# Designing an antibody against a bacterial Ig-like domain

The target is a bacterial Ig-like domain-containing protein from a Pseudonocardiales bacterium.

Target sequence: MIQVPLPFGLGGFAISVANVSPTNAAGTVQFKDNGTNIDGPVRVFGGVAVGPFTTLRAGQHSVTAVFTPSDPTKFKSSTSNTVTFRF

Starting antibody Fv, numbered sequentially along each chain: VH: EVQLVESGGDLVKPGGSLKLSCAASGFTFDDKVMSWVRQTPDKRLEWVATILGDGSTTYYPDTVKGRFTISRDNAKNTLYLQMSSLKSEDTAMYYCTRGTGYYYVRGSPFYYWGQGTSVTVSS VL: NIMMTQSPSSLAVSAGEKVTMNCKSSQSLLLFDGLMDALAWYQQKPGQSPKLLIYWASIQFSGVPDRFTGSGSGTDFTLTISSVQTEDLAVYYCHQSLRLNSPTFGGGTKLEIK

Folding the sequences together gives this model.
Amino acid sequence: MIQVPLPFGLGGFAISVANVSPTNAAGTVQFKDNGTNIDGPVRVFGGVAVGPFTTLRAGQHSVTAVFTPSDPTKFKSSTSNTVTFRF
Amino acid sequence: EVQLVESGGDLVKPGGSLKLSCAASGFTFDDKVMSWVRQTPDKRLEWVATILGDGSTTYYPDTVKGRFTISRDNAKNTLYLQMSSLKSEDTAMYYCTRGTGYYYVRGSPFYYWGQGTSVTVSS
Amino acid sequence: NIMMTQSPSSLAVSAGEKVTMNCKSSQSLLLFDGLMDALAWYQQKPGQSPKLLIYWASIQFSGVPDRFTGSGSGTDFTLTISSVQTEDLAVYYCHQSLRLNSPTFGGGTKLEIK
């Protein structure tokens, strides 16, 4: 998770990063903040998905990532652990 | 899926008034910066107005300041543009846009655009 | 205001060819001591609204095909389409967001497919 907090409680900038195993699993990742989608799904490249730049309100954030494989016969969908932080 | 649907575009005479609406769905509306961007008949794009998620702060270029008012009703998930003292130069397709999130910061593009509503100001 | 100048105004290429188009700003768009540029690219297909392709000069927005890449820094920026598809027929606009009270767009580059 890459986070760039704003000064003095204005909330923060967030760029979410997910690692997907194995590294050859093709698909997309949907990032969520407090259960709500952070924009649209992003493609996985080399086992990594990088979410869009997002400006978030001050307060507590719980971020998750949901992987959806391009070929569900080869790989299963999965959900990341929750990353919790405060701005 | 983010959806933005504009309405209220019409043919009006110079000096007239018009109120545009933008119905938003597919995201948490009340914590997102929203903007209006217009496209003139020569296809040039021009920013028109921006409003913060809570409606507390608005921004306008000098070309529309004092004539246009951006507002929002967060209970209805609707963005508005009240236009008055309309000029022929205001003829354009008006797009509703959603920004990067809660703050209006330098370097932020317009992430999502509606389909637009057409305004024609003509005698 | 920061003027944004795009070139060429139009071009025509065959499908599969590489396309490069330019955007120049009248002032530097660098932010945060050079960390990023306040520059975005939009695609507008015939009869459609603009769609974001690239922000911060080089970062692809969600759902954008890999063939679209942005490069450049400061005042000189480039959008490249590595292998043009027929659905890439559009006008492409650059946009600066360095000035919150005066974001401005380039005049566009029209891409046609022969």

Every complex here is a computed model, and every binding outcome is a prediction rather than a measurement.

## Step 1

Q: What happens with VH Thr100 to Ser and VH Tyr103 to Lys? Both original CDR-H3 residues hydrogen-bond to target Thr55. The threonine also touches target Phe53, and the tyrosine target Leu6, Leu10 and Leu56.

A: Predicted binding is essentially unchanged, so the start remains the working design. The pose shifts, and both positions keep only their Thr55 contacts. VL Phe32 reaches target Gly11, perhaps compensating.

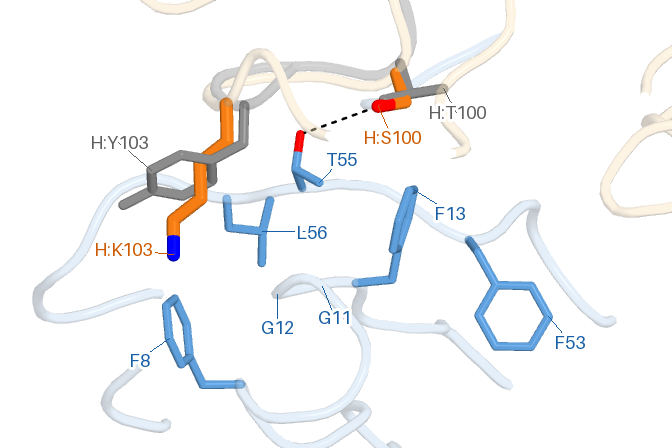
VH Thr100 to Ser and Tyr103 to Lys, old side chains gray and new orange, with target Phe53 and Thr55 in blue. These views use one predicted model apiece and draw its polar contacts as dashes; only those that persist from model to model count as bonds in the text.

## Step 2

Q: How do VH Asp31 to Asn and VH Tyr102 to Trp fare? The CDR-H1 aspartate grazes target Arg57, while the CDR-H3 tyrosine hydrogen-bonds to target Thr55 and rests against Leu56 and Arg57.

A: The pair is predicted to weaken binding and is dropped. No reliable pose emerges to explain why.

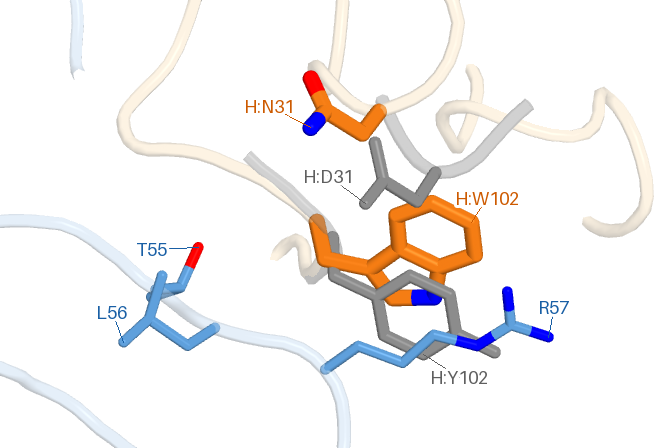
VH Asp31 to Asn and Tyr102 to Trp beside target Leu56 and Arg57.

## Step 3

Q: What about VH Thr100 to Pro with VL Ser62 to Trp? The threonine contacts target Phe53 and Thr55, and the CDR-L2 serine hydrogen-bonds to the backbone of target Pro41.

A: Together they are predicted to strengthen binding greatly, and both enter the working design. The tryptophan lies across target Asp39, Gly40 and Pro41, where glycine plausibly leaves room for a broad ring. The proline still touches Phe53, with a backbone hydrogen bond now to target Thr54, and VH Asp30 gains a salt bridge to target Arg57. Neither replacement can be credited alone.

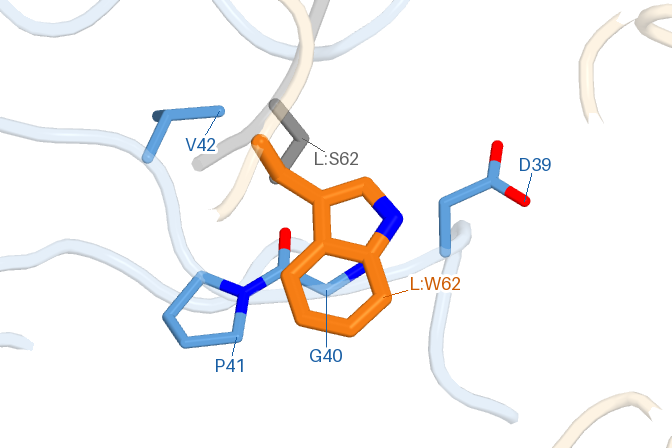
VL Ser62 to Trp with target Asp39, Gly40 and Pro41.

## Step 4

Q: What follows from VH Tyr102 to Lys and VL Tyr55 to Val? The first tyrosine contacts target Thr55 and Arg57. The second, in the framework, leans on target Phe53 and hydrogen-bonds to its backbone.

A: Binding is predicted to weaken sharply, and neither is kept. The pose is uncertain, but lysine might repel Arg57, and valine has no hydroxyl for hydrogen bonding.

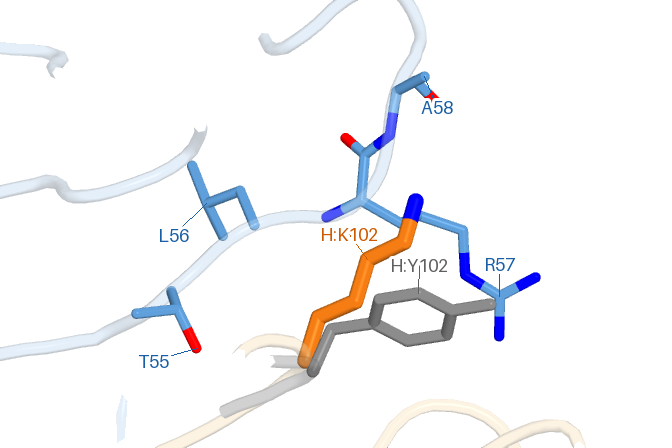
VH Tyr102 to Lys, overlaid on the earlier pose near target Thr55 and Arg57.

## Step 5

Q: How does the design respond to VH Tyr112 to Arg and VL Tyr55 to Ser? These tyrosines touch and hydrogen-bond to target Asp39 and Phe53, respectively.

A: The replacements are predicted to weaken binding greatly and are discarded. Although arginine could in principle pair with aspartate, no dependable pose shows this. Losing two bonded rings may be the cost.

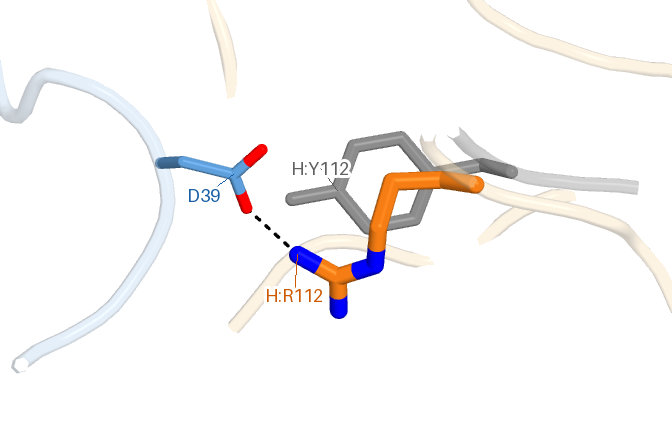
VH Tyr112 to Arg beside target Asp39.

## Step 6

Q: What comes of VH Asp31 to Trp and VH Tyr102 to Glu? The aspartate now forms a salt bridge with target Arg57, and the tyrosine contacts target Thr55 and Arg57.

A: Much weaker binding is predicted, so the working design stands. The pose is unresolved, but moving the negative charge apparently cannot replace the original pairing of acid and ring.

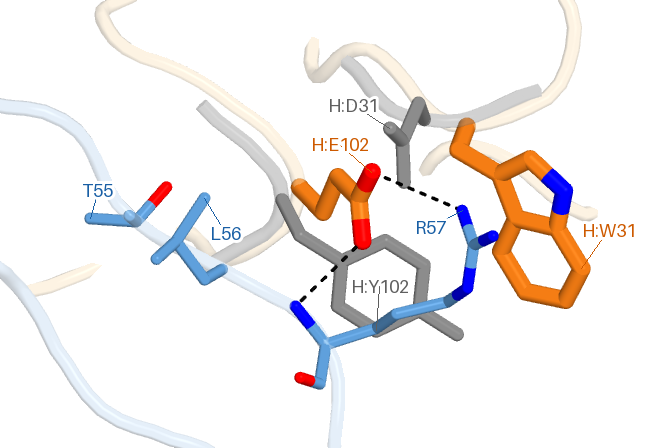
VH Asp31 to Trp and Tyr102 to Glu near target Thr55 and Arg57.

## Step 7

Q: What does VH Tyr102 to Leu do alone? The tyrosine lies against target Arg57 while its backbone bonds to target Thr55.

A: It is predicted to weaken binding substantially and is set aside. Leucine keeps those contacts, but its neighbors rearrange: VH Val105 leaves target Phe53, and VH Tyr111 shifts its packing from target Asp39 to Pro52. Tyrosine's flat ring may suit arginine, or support the loop, better than a branched chain.

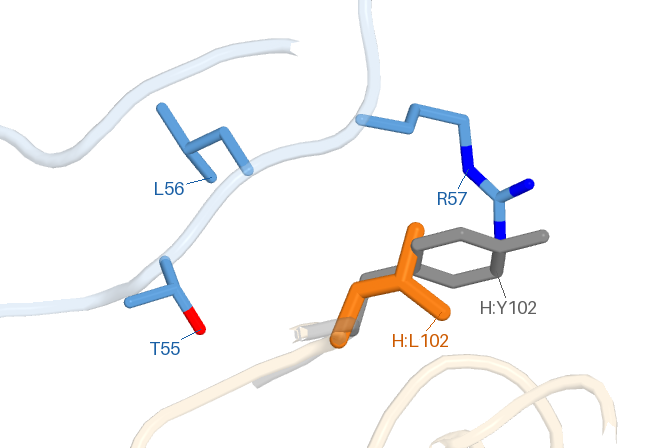
VH Tyr102 to Leu with target Thr55, Leu56 and Arg57.

## Step 8

Q: What if VH Gly101 to Gln accompanies VH Tyr102 to Leu? The glycine only brushes target Thr54 and Thr55, while the tyrosine contacts target Thr55 and Arg57.

A: This pair is predicted to weaken binding severely and is dropped. It yields no trustworthy pose, and since leucine alone is already costly, glutamine's effect is unclear.

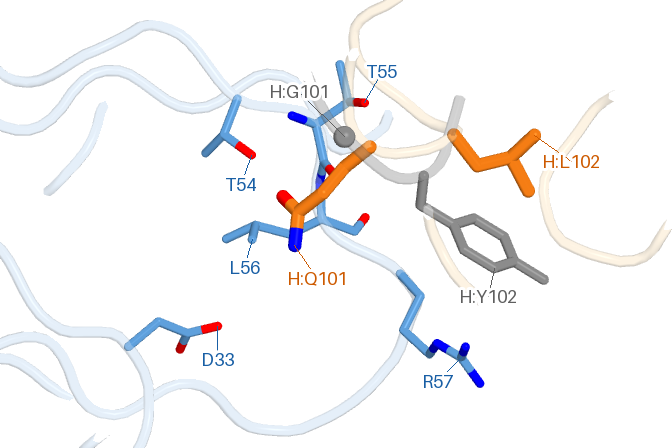
VH Gly101 to Gln and Tyr102 to Leu, overlaid on the earlier pose near target Thr54, Thr55 and Arg57.

## Step 9

Q: How does VL Tyr55 to Trp fare? The tyrosine both touches target Phe53 and hydrogen-bonds to its backbone.

A: Predicted binding weakens, so tyrosine stays. Tryptophan covers target Pro52 and Phe53 but loses the hydrogen bond, suggesting that extra surface cannot replace a well-placed hydroxyl. The valine and serine tried earlier would lack the reach for that bond.

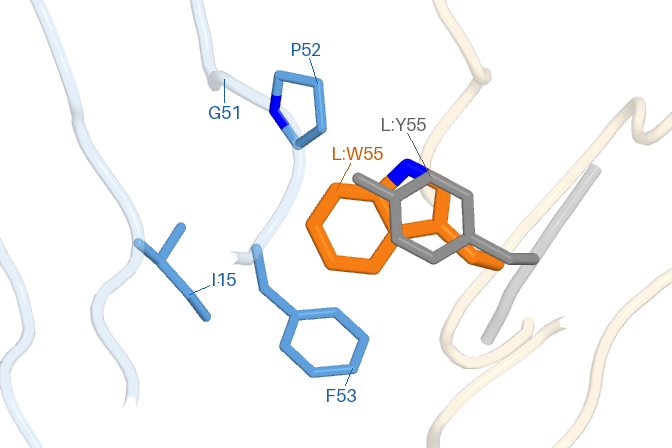
VL Tyr55 to Trp beside target Pro52 and Phe53.

## Step 10

Q: What happens with VH Pro100 to Ser? The proline touches target Phe53 and makes a backbone hydrogen bond to target Thr54.

A: Serine is predicted to strengthen binding and joins the working design. Both contacts persist, while VH Tyr102 regains target Leu56 and VL Phe32 meets target Phe13. A less constrained backbone may let the loop settle more closely.

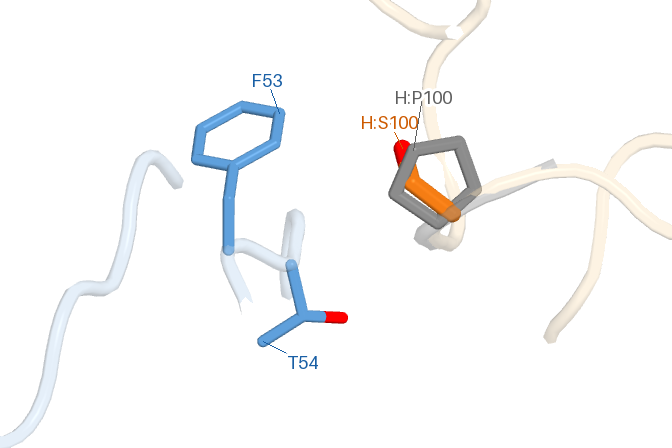
VH Pro100 to Ser with target Phe53 and Thr54.

## Step 11

Q: What is the effect of VH Tyr112 to Phe? This CDR-H3 tyrosine presses against target Asp39 and hydrogen-bonds to it.

A: Binding is predicted to weaken greatly, and tyrosine is retained. Phenylalanine keeps the packing without the bond, and VH Tyr111 loses its Asp39 contact. Since only a hydroxyl is removed, its bond to the carboxylate probably matters considerably.

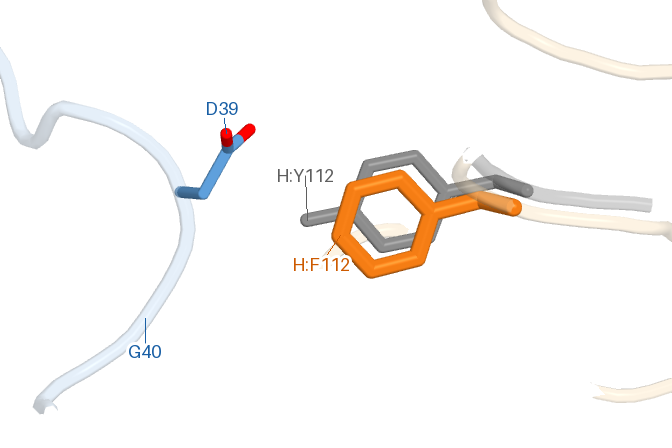
VH Tyr112 to Phe near target Asp39 and Gly40.

## Step 12

Q: What about VH Tyr102 to Ser? The tyrosine now rests on target Leu56 and Arg57, with backbone bonds to target Thr55.

A: The prediction is far weaker binding, so serine is rejected. The Thr55 bonds and Arg57 contact survive, but Leu56 packing disappears, as do backbone hydrogen bonds from VH Asp30 and Ser100. The ring seems to help position its surroundings.

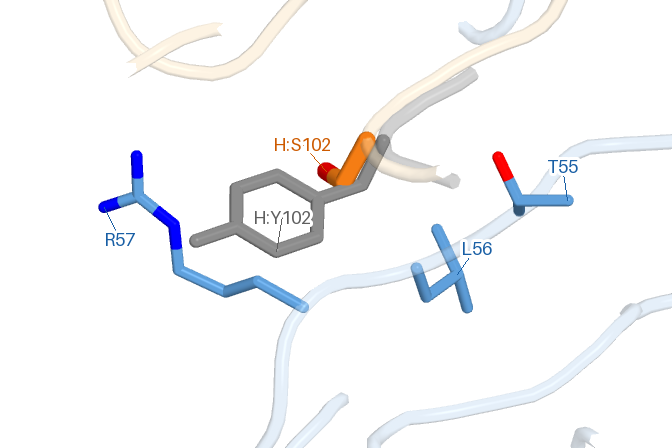
VH Tyr102 to Ser with target Thr55, Leu56 and Arg57.

## Step 13

Q: What do VL Phe61 to Leu and VL Trp62 to Tyr bring? In CDR-L2, the phenylalanine skims target Pro52, and the tryptophan covers target Gly40, Pro41 and Pro52.

A: They are predicted to weaken binding sharply and are not kept. Smaller side chains may cover this patch poorly, though the pose is uncertain and their effects cannot be separated.

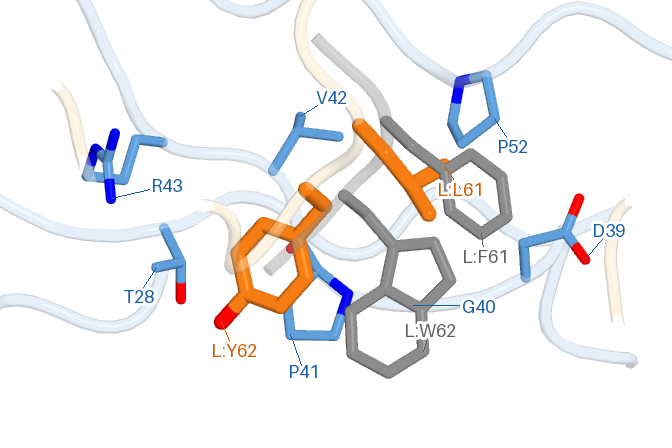
VL Phe61 to Leu and Trp62 to Tyr, overlaid on the earlier pose near target Gly40, Pro41 and Pro52.

## Step 14

Q: How do VH Asp30 to His and VH Tyr112 to Glu play out? The aspartate forms a salt bridge and backbone hydrogen bond with target Arg57, and the tyrosine bonds to target Asp39.

A: Predicted binding weakens greatly, leaving the working design unchanged. Histidine hardly reaches Arg57, and glutamate puts a negative charge beside Asp39. Lost attraction and added repulsion probably outweigh new contacts between VH Tyr103 and target Leu6 and Leu10.

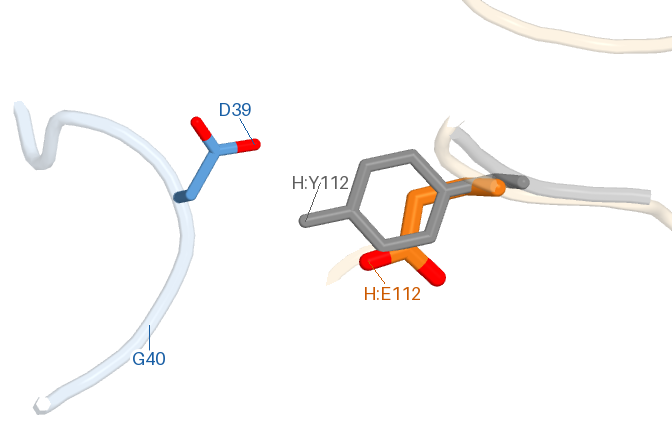
VH Tyr112 to Glu beside target Asp39 and Gly40.

## Step 15

Q: What follows from VH Tyr111 to Leu? This CDR-H3 tyrosine touches target Asp39 and hydrogen-bonds to the backbone of target Phe53.

A: The replacement is predicted to weaken binding substantially and is dropped. Leucine merely grazes Asp39, apparently lacking the length and hydroxyl to bridge the two sites.

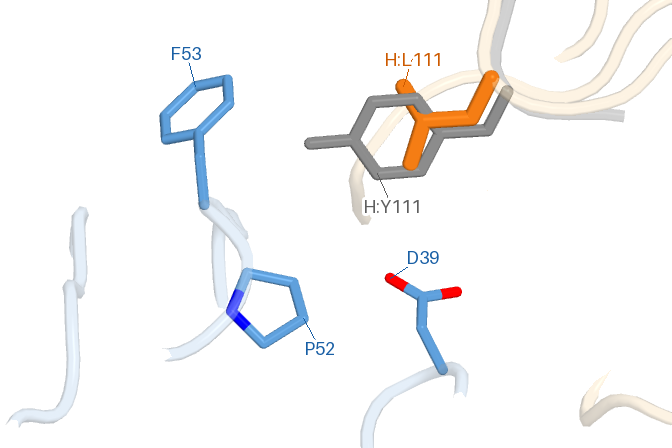
VH Tyr111 to Leu with target Asp39, Pro52 and Phe53.

## Step 16

Q: What comes of VH Tyr103 to Arg and VL Trp56 to Met? The tyrosine contacts target Thr55, and the CDR-L2 tryptophan touches target Ile15 and Phe53.

A: The pair is predicted to strengthen binding and is kept. Arginine retains Thr55 and reaches target Phe87, while methionine contacts target Phe13 and Phe53. VH Ser100 and Val105 release Phe53, but VL Met36 meets it, and VL Phe32 adds target Leu10 and Gly11. Flexible side chains may let CDR-L1 fit closer, though neither replacement is tested alone.

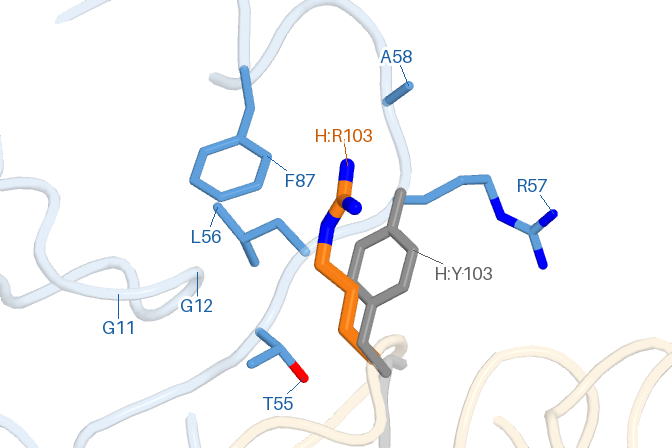
VH Tyr103 to Arg near target Thr55 and Phe87.

## The resulting design

The best design carries VH Thr100 to Ser, VH Tyr103 to Arg, VL Trp56 to Met and VL Ser62 to Trp, and is predicted to bind far more strongly than the start.

Final sequence: VH: EVQLVESGGDLVKPGGSLKLSCAASGFTFDDKVMSWVRQTPDKRLEWVATILGDGSTTYYPDTVKGRFTISRDNAKNTLYLQMSSLKSEDTAMYYCTRGSGYRYVRGSPFYYWGQGTSVTVSS VL: NIMMTQSPSSLAVSAGEKVTMNCKSSQSLLLFDGLMDALAWYQQKPGQSPKLLIYMASIQFWGVPDRFTGSGSGTDFTLTISSVQTEDLAVYYCHQSLRLNSPTFGGGTKLEIK

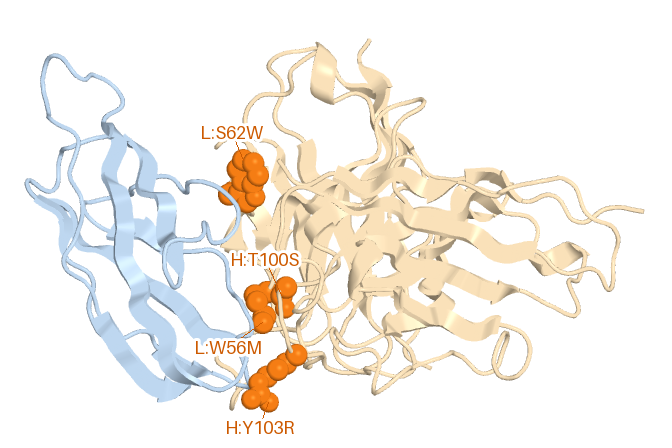
The final complex, target pale blue and binder pale orange, with side chains that differ from the start as orange spheres.

## What this target wants

The predictions favor four tyrosines: VH Tyr102 against target Leu56 and Arg57, VH Tyr112 bonded to target Asp39, and VH Tyr111 and VL Tyr55 bonded to the backbone of target Phe53. Complementary charges surround them, with VH Asp30, VH Arg98 and VL Asp66 pairing with target Arg57, Asp39 and Arg43, respectively.

They also favor serine over proline at VH position 100. Paired replacements suggest a broad ring at VL position 62, over target Gly40 and Pro41, and long, flexible side chains at VH position 103 and VL position 56, beside the target's phenylalanines.

The models argue against replacing those four tyrosines, even with similar residues, against placing an acid beside target Asp39, and against shrinking VL Phe61 and Trp62 together.